Antibody Fv substitutions against a KTSC domain-containing protein

An arginine on a target helix stands out at this site, meeting an aspartate, a phenylalanine, a valine and a serine backbone from the starting antibody. The target is a KTSC domain-containing protein from Bacteroidota. Every structure and binding outcome here comes from computation, with nothing measured by experiment.

Target sequence: MKRIIEYRKLFNVTREANLADLKKVYRNLVKEWHPDKFQDGDPKKEEAELKSQEIIEAYSFLVSISPETHALTKDEYTEVINTEMIEDFQYKGMALKITFQNGNVYEYFNVQPSVYNKMRSTPTLERFARRHILSSYTFRKVMNTKGDN

Starting Fv: VH: EVQLQESGPSLVKPSQTLSLTCSVTGDLVSRRRSSWIRKFPGNKLEYMGYIRASGGTYYHPSLKSRISITRDTSKNQYYLQLNSVTTEDTATYYCARSGGAYWGQGTSVTVSS VL: DIVLTQSPATLSVTPGDSVSLSCRASQSIDNFLHWYQQKSHESPRLLIKYASKLESGIPSRFSGSGSGTDFTLSINSVETEDFGMYFCQQAVSRPYTFGGGTKLEIK

HC and LC mark the antibody's heavy and light chains, numbered sequentially along each chain shown. The arginine is target R127, which forms a basic patch with R130 and R131. The LC covers this patch and the target's E79 to M85 stretch, while the HC meets an acidic strand carrying E87 and D88. Each variant is made from the current lead and compared with it.

Variant 1. LC D30Q in CDR-L1 and LC Y50P in CDR-L2 together are predicted to bind worse. The aspartate's salt bridges to target R127 and R131 give way to a glutamine that only grazes R127 and R130. The tyrosine lay along target N82 to M85 and hydrogen-bonded to the backbone there, whereas proline reaches only T83. LC K49 also trades its salt bridge to target E84 for a hydrogen bond to Q101. Either substitution could be responsible.

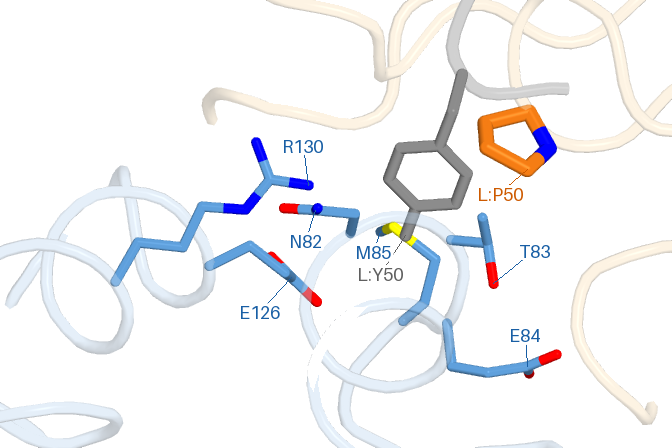
LC Y50P beside target N82 to M85, with the old side chain in gray, the new one in orange and target residues in blue. Dashes in these pictures mark polar contacts in a single prediction; a bond that most other predictions lack is treated as absent in the text.

Variant 2. With LC S93Y in CDR-L3, predicted affinity falls sharply. The serine only brushes target P123 and T124, and with tyrosine the complex cannot be modelled reliably. There may be too little room for a ring beside this target loop.

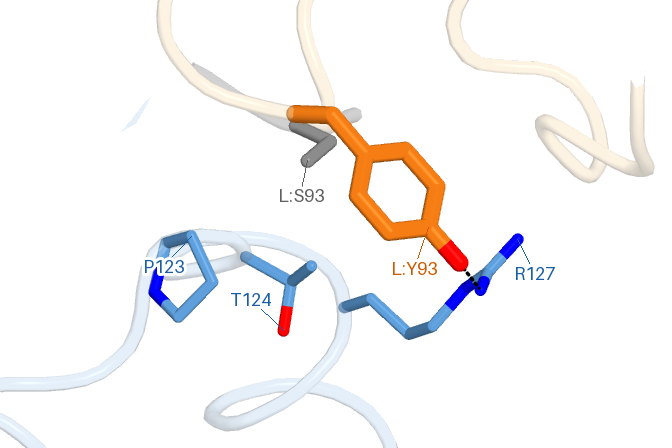
LC S93Y with target P123, T124 and R127.

Variant 3. LC V92T in CDR-L3 is computed to be unfavorable. Both side chains rest against target R127, so the contacts do not explain the loss. One possibility is that threonine replaces a nonpolar methyl with a hydroxyl that finds no partner.

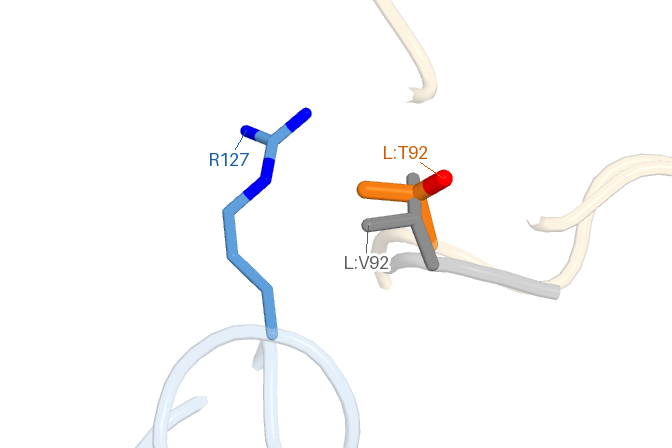
LC V92T with target R127.

Variant 4. LC D30W is expected to hurt badly. The aspartate paired with target R127 and R131, and tryptophan leaves no dependable model of the complex. Removing a negative charge from this basic patch is a likely cause, perhaps compounded by bulk.

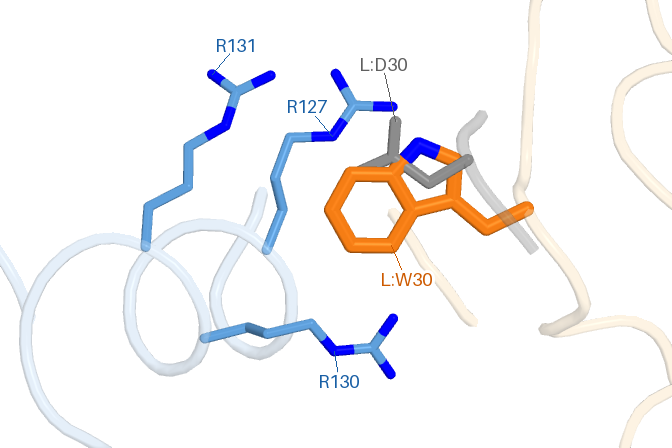
LC D30W with target R127, R130 and R131.

Variant 5. Computed binding goes down with LC V92F. The ring keeps valine's contact with target R127 and adds T124, but LC S28 loses its backbone hydrogen bond to R127, and LC Y50 loses contact with target N82. The larger group may disturb its neighbors more than the added surface repays.

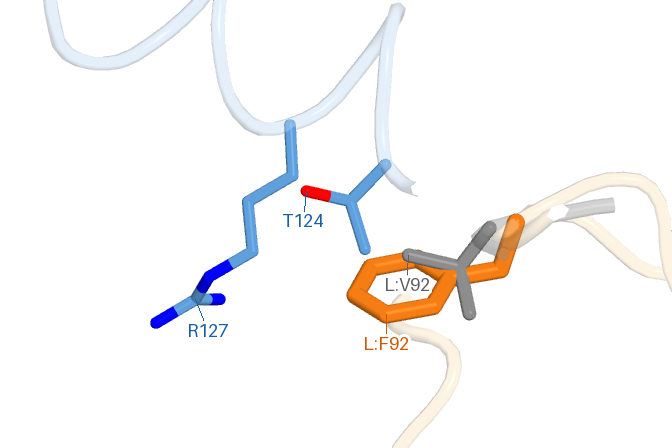
LC V92F with target T124 and R127.

Variant 6. LC N31G and LC H34Y, both in CDR-L1, are predicted to bind much worse. Beforehand, the asparagine hydrogen-bonds to target R130 and the histidine lightly touches target M85. Afterward, the antibody cannot be placed with confidence. A lost hydrogen bond and crowding near M85 are both plausible, and this pair cannot separate them.

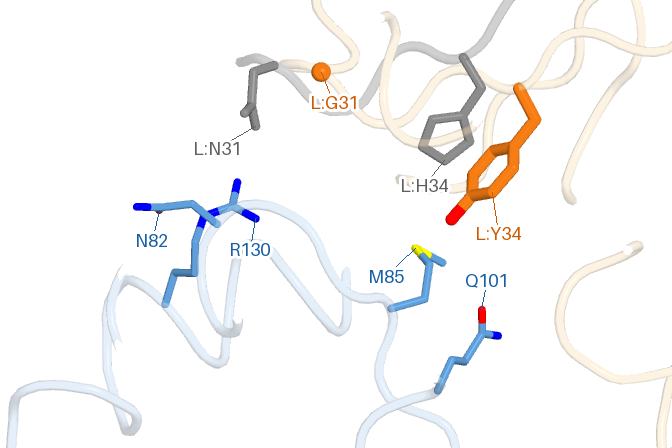
LC N31G and LC H34Y with target N82, M85, Q101 and R130.

Variant 7. With HC G56I in CDR-H2, predicted affinity rises. Neither residue keeps a consistent contact with the target, so direct interactions do not account for the gain. Replacing flexible glycine may steady the loop that faces target D88. This variant becomes the current lead.

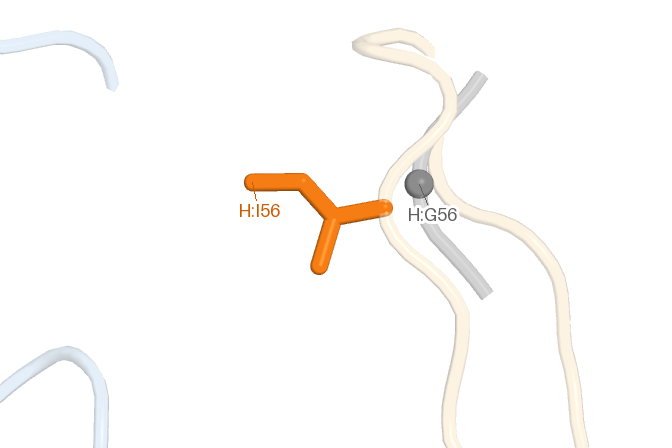
HC G56I, with no target residue near enough to draw.

Variant 8. LC N31G, now on its own, is expected to hurt. In the current lead, the asparagine hydrogen-bonds to target R130 and the N82 backbone, apparently bridging two parts of the site. Glycine makes no lasting contact, and HC R52 also loses touch with target F89. The drop is milder than in variant 6, suggesting that LC H34Y added to that loss, although the backgrounds differ.

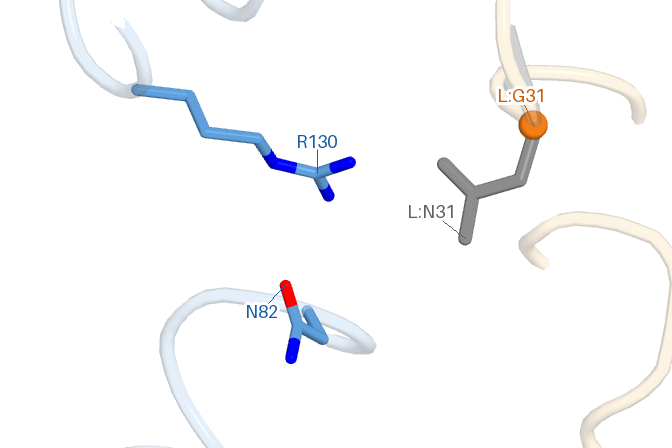
LC N31G with target N82 and R130.

Variant 9. HC S30D in CDR-H1 and HC T57I in CDR-H2 are together computed to be favorable. Neither position holds a persistent target contact before or after, but nearby residues rearrange. HC R52 gives up its salt bridge to target D88 and hydrogen-bonds to the backbone of I86 and E87, while HC R33 releases I86. HC I56 now lies against target F89. The benefit appears indirect and cannot be assigned to either substitution. Both are carried into the current lead.

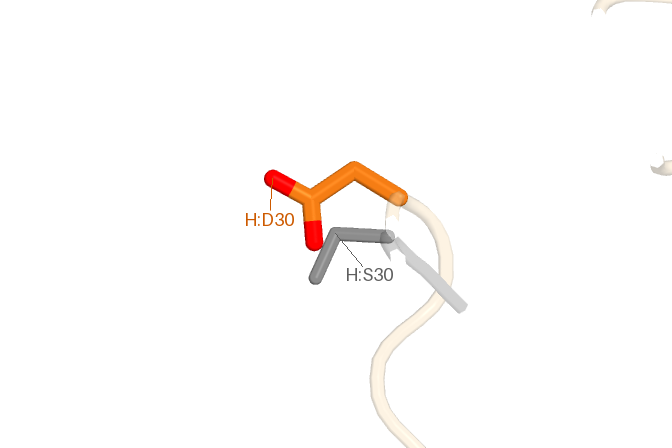
HC S30D, with no target residue near enough to draw.

Variant 10. HC R32S in CDR-H1 leaves predicted affinity about level. The arginine leans against target E87 without a salt bridge, and serine hardly reaches it. That contact seems to contribute little in this background. The current lead keeps arginine.

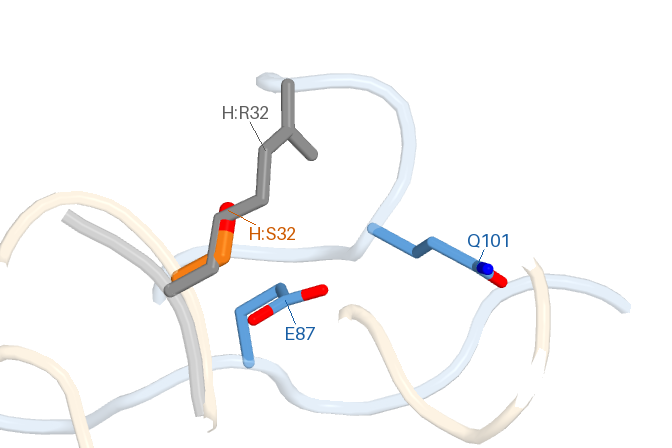
HC R32S with target E87 and Q101.

Variant 11. LC V92Q is computed to be roughly neutral. Glutamine keeps the contact with target R127 and adds a hydrogen bond to it, while LC S28 loses its own. LC K49 also gains contact with target M85. The new bond may offset the lost one, a compensation that threonine and phenylalanine lacked. Valine stays.

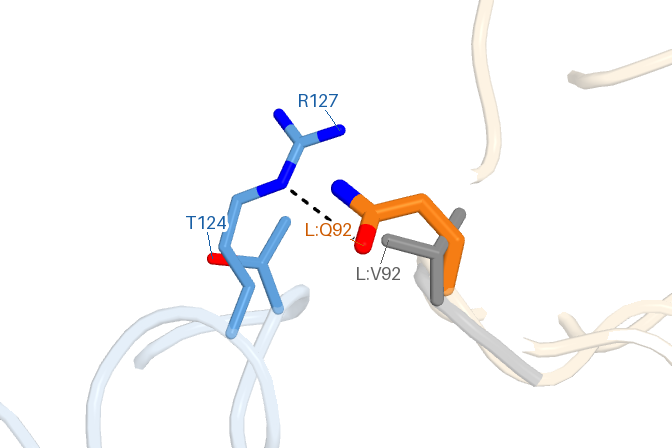
LC V92Q with target T124 and R127.

Variant 12. Computed binding goes down steeply with HC R32W plus LC F32K in CDR-L1. Tryptophan rests against target E87, as arginine did. The phenylalanine covered target E126, R127 and R130, whereas lysine turns to M85 and the N82 backbone and brings positive charge close to R130. HC S98 loses hydrogen bonds to target E87 and Q101, and LC N31 to N82, while new contacts form elsewhere, including a salt bridge from LC K53 to target E84. Lost aromatic packing and charge repulsion make the lysine a likely cause, but it is not tested alone.

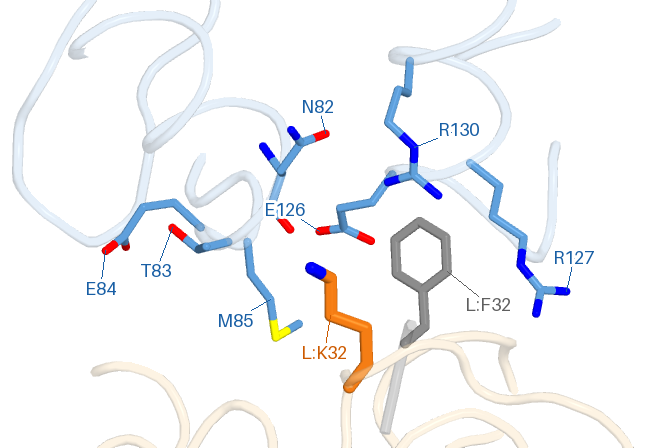
LC F32K with target N82, M85, E126, R127 and R130.

Variant 13. HC S54R in CDR-H2 is predicted to bind worse. Serine hydrogen-bonds to target D88 through both backbone and hydroxyl. Arginine keeps the backbone bond and extends to hydrogen-bond with target Q90, but forms no salt bridge with D88. HC R33 regains the target I86 backbone, while HC I56 leaves F89 and LC K49 loses Q101. A short donor seems to fit this carboxylate better than a long, charged one.

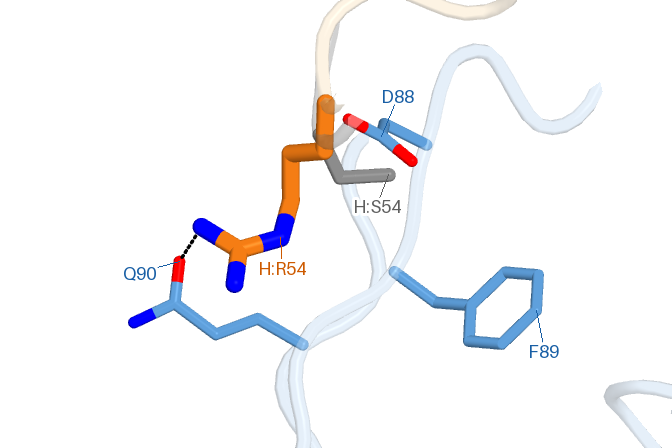
HC S54R with target D88, F89 and Q90.

Variant 14. Predicted affinity holds about steady with HC I56Y. Isoleucine sits against target F89, whereas tyrosine reaches R120 and hydrogen-bonds to its backbone. HC R52 swaps its hydrogen bonds to the target backbone for the D88 salt bridge, and the HC A53 backbone also bonds to D88. The two arrangements appear comparable, and isoleucine is retained.

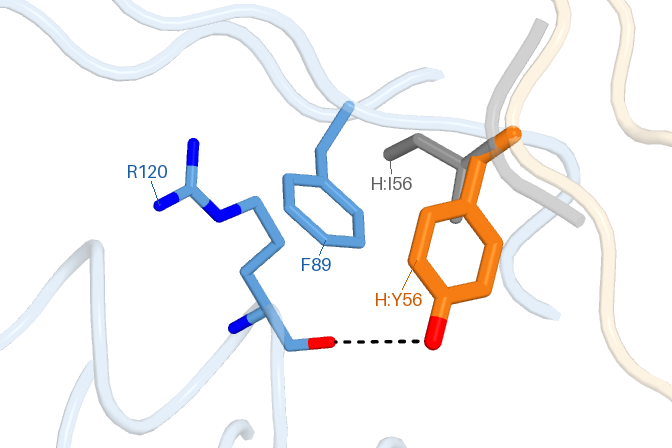
HC I56Y with target F89 and R120.

Variant 15. LC S93T is expected to make little difference. Like serine, threonine just skims target P123 and T124. An extra methyl seems to fit where tyrosine's ring may not, but it adds no interaction. The current lead is unchanged.

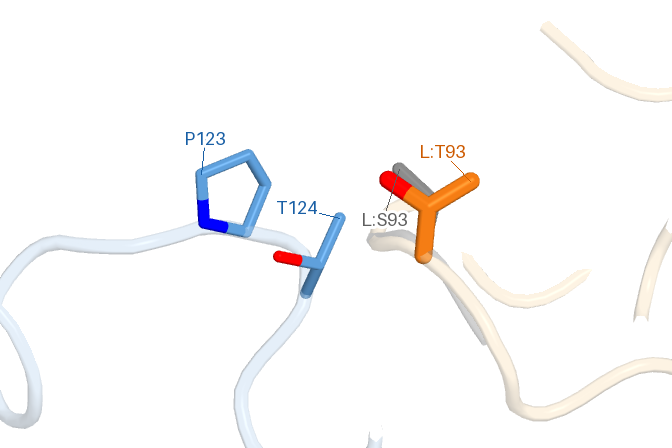
LC S93T with target P123 and T124.

Variant 16. LC D30L is computed to be strongly unfavorable. The current lead's aspartate forms a salt bridge with target R127, and leucine yields no trustworthy binding arrangement. Since leucine is much closer to aspartate in size than tryptophan is, lost charge is the likelier common cause, which also fits the glutamine in variant 1.

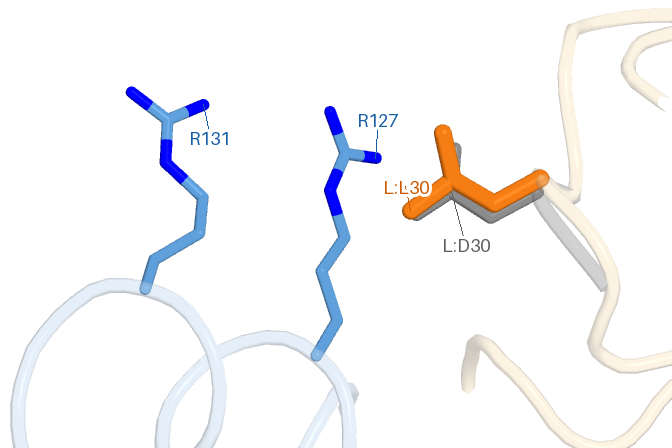
LC D30L with target R127 and R131.

Variant 17. HC A53P in CDR-H2 is expected to help. Proline lies against target D88 just as alanine did. Elsewhere, HC R32 gains a salt bridge to target E87 and a hydrogen bond to the Q101 backbone, and HC I56 reaches target R120. LC N31 and LC Y50 lose hydrogen bonds to the backbone of target N82 and M85, respectively. Proline may stiffen the loop in a shape that suits the strand. The substitution is kept.

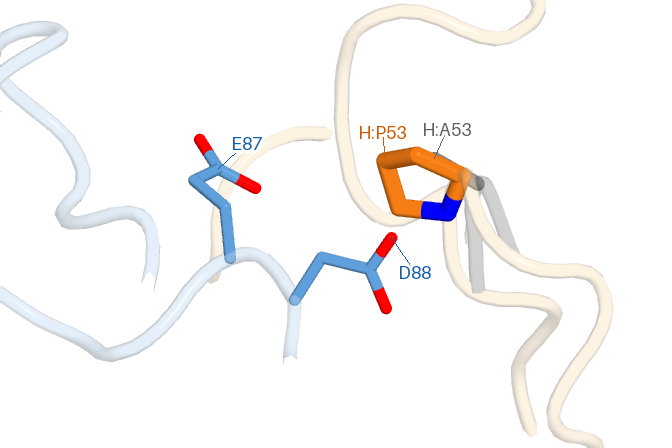
HC A53P with target E87 and D88.

Variant 17 is the best design overall, combining HC S30D, A53P, G56I and T57I with the original LC. It is predicted to bind far better than the start, and its interface is modelled with confidence.

Final Fv: VH: EVQLQESGPSLVKPSQTLSLTCSVTGDLVDRRRSSWIRKFPGNKLEYMGYIRPSGIIYYHPSLKSRISITRDTSKNQYYLQLNSVTTEDTATYYCARSGGAYWGQGTSVTVSS VL: DIVLTQSPATLSVTPGDSVSLSCRASQSIDNFLHWYQQKSHESPRLLIKYASKLESGIPSRFSGSGSGTDFTLSINSVETEDFGMYFCQQAVSRPYTFGGGTKLEIK

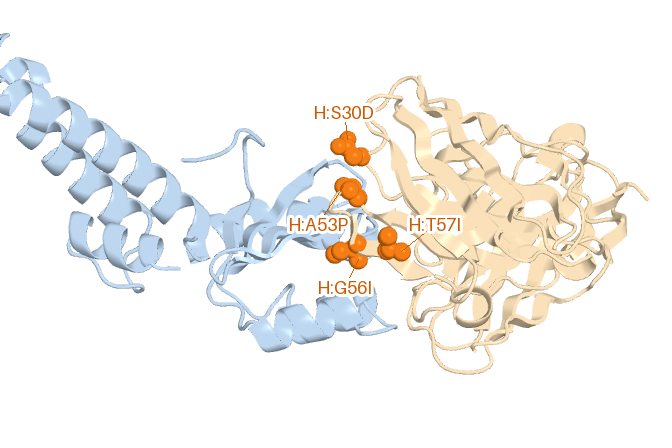
The whole final complex, with the target in pale blue, the antibody in pale orange and side chains that differ from the start as orange spheres.

At the target's basic patch, the predictions favor an acid at LC 30 facing R127 and R131, and a hydrogen-bonding asparagine at LC 31 for R130. They favor valine or glutamine at LC 92 and a small residue at LC 93. The aromatics LC F32, over target E126 to R130, and LC Y50, along N82 to M85, also look worth keeping, although each is changed only in a pair. In the final model, LC K49 and K53 pair with target E84 and E79, and LC R94 bonds to the backbone of T122 and P123.

At the acidic strand, the predictions favor a short hydroxyl at HC 54 for target D88, with HC R32, R33, R52 and S98 engaging E87 and the adjoining backbone. Proline at HC 53 and isoleucine or tyrosine at HC 56 are favored, possibly because they shape the loop. The predictions argue against hydrophobic replacements at LC 30, glycine at LC 31, threonine at LC 92, aromatic rings at LC 92 or 93, arginine at HC 54 and, more tentatively, positive charge beside target R130.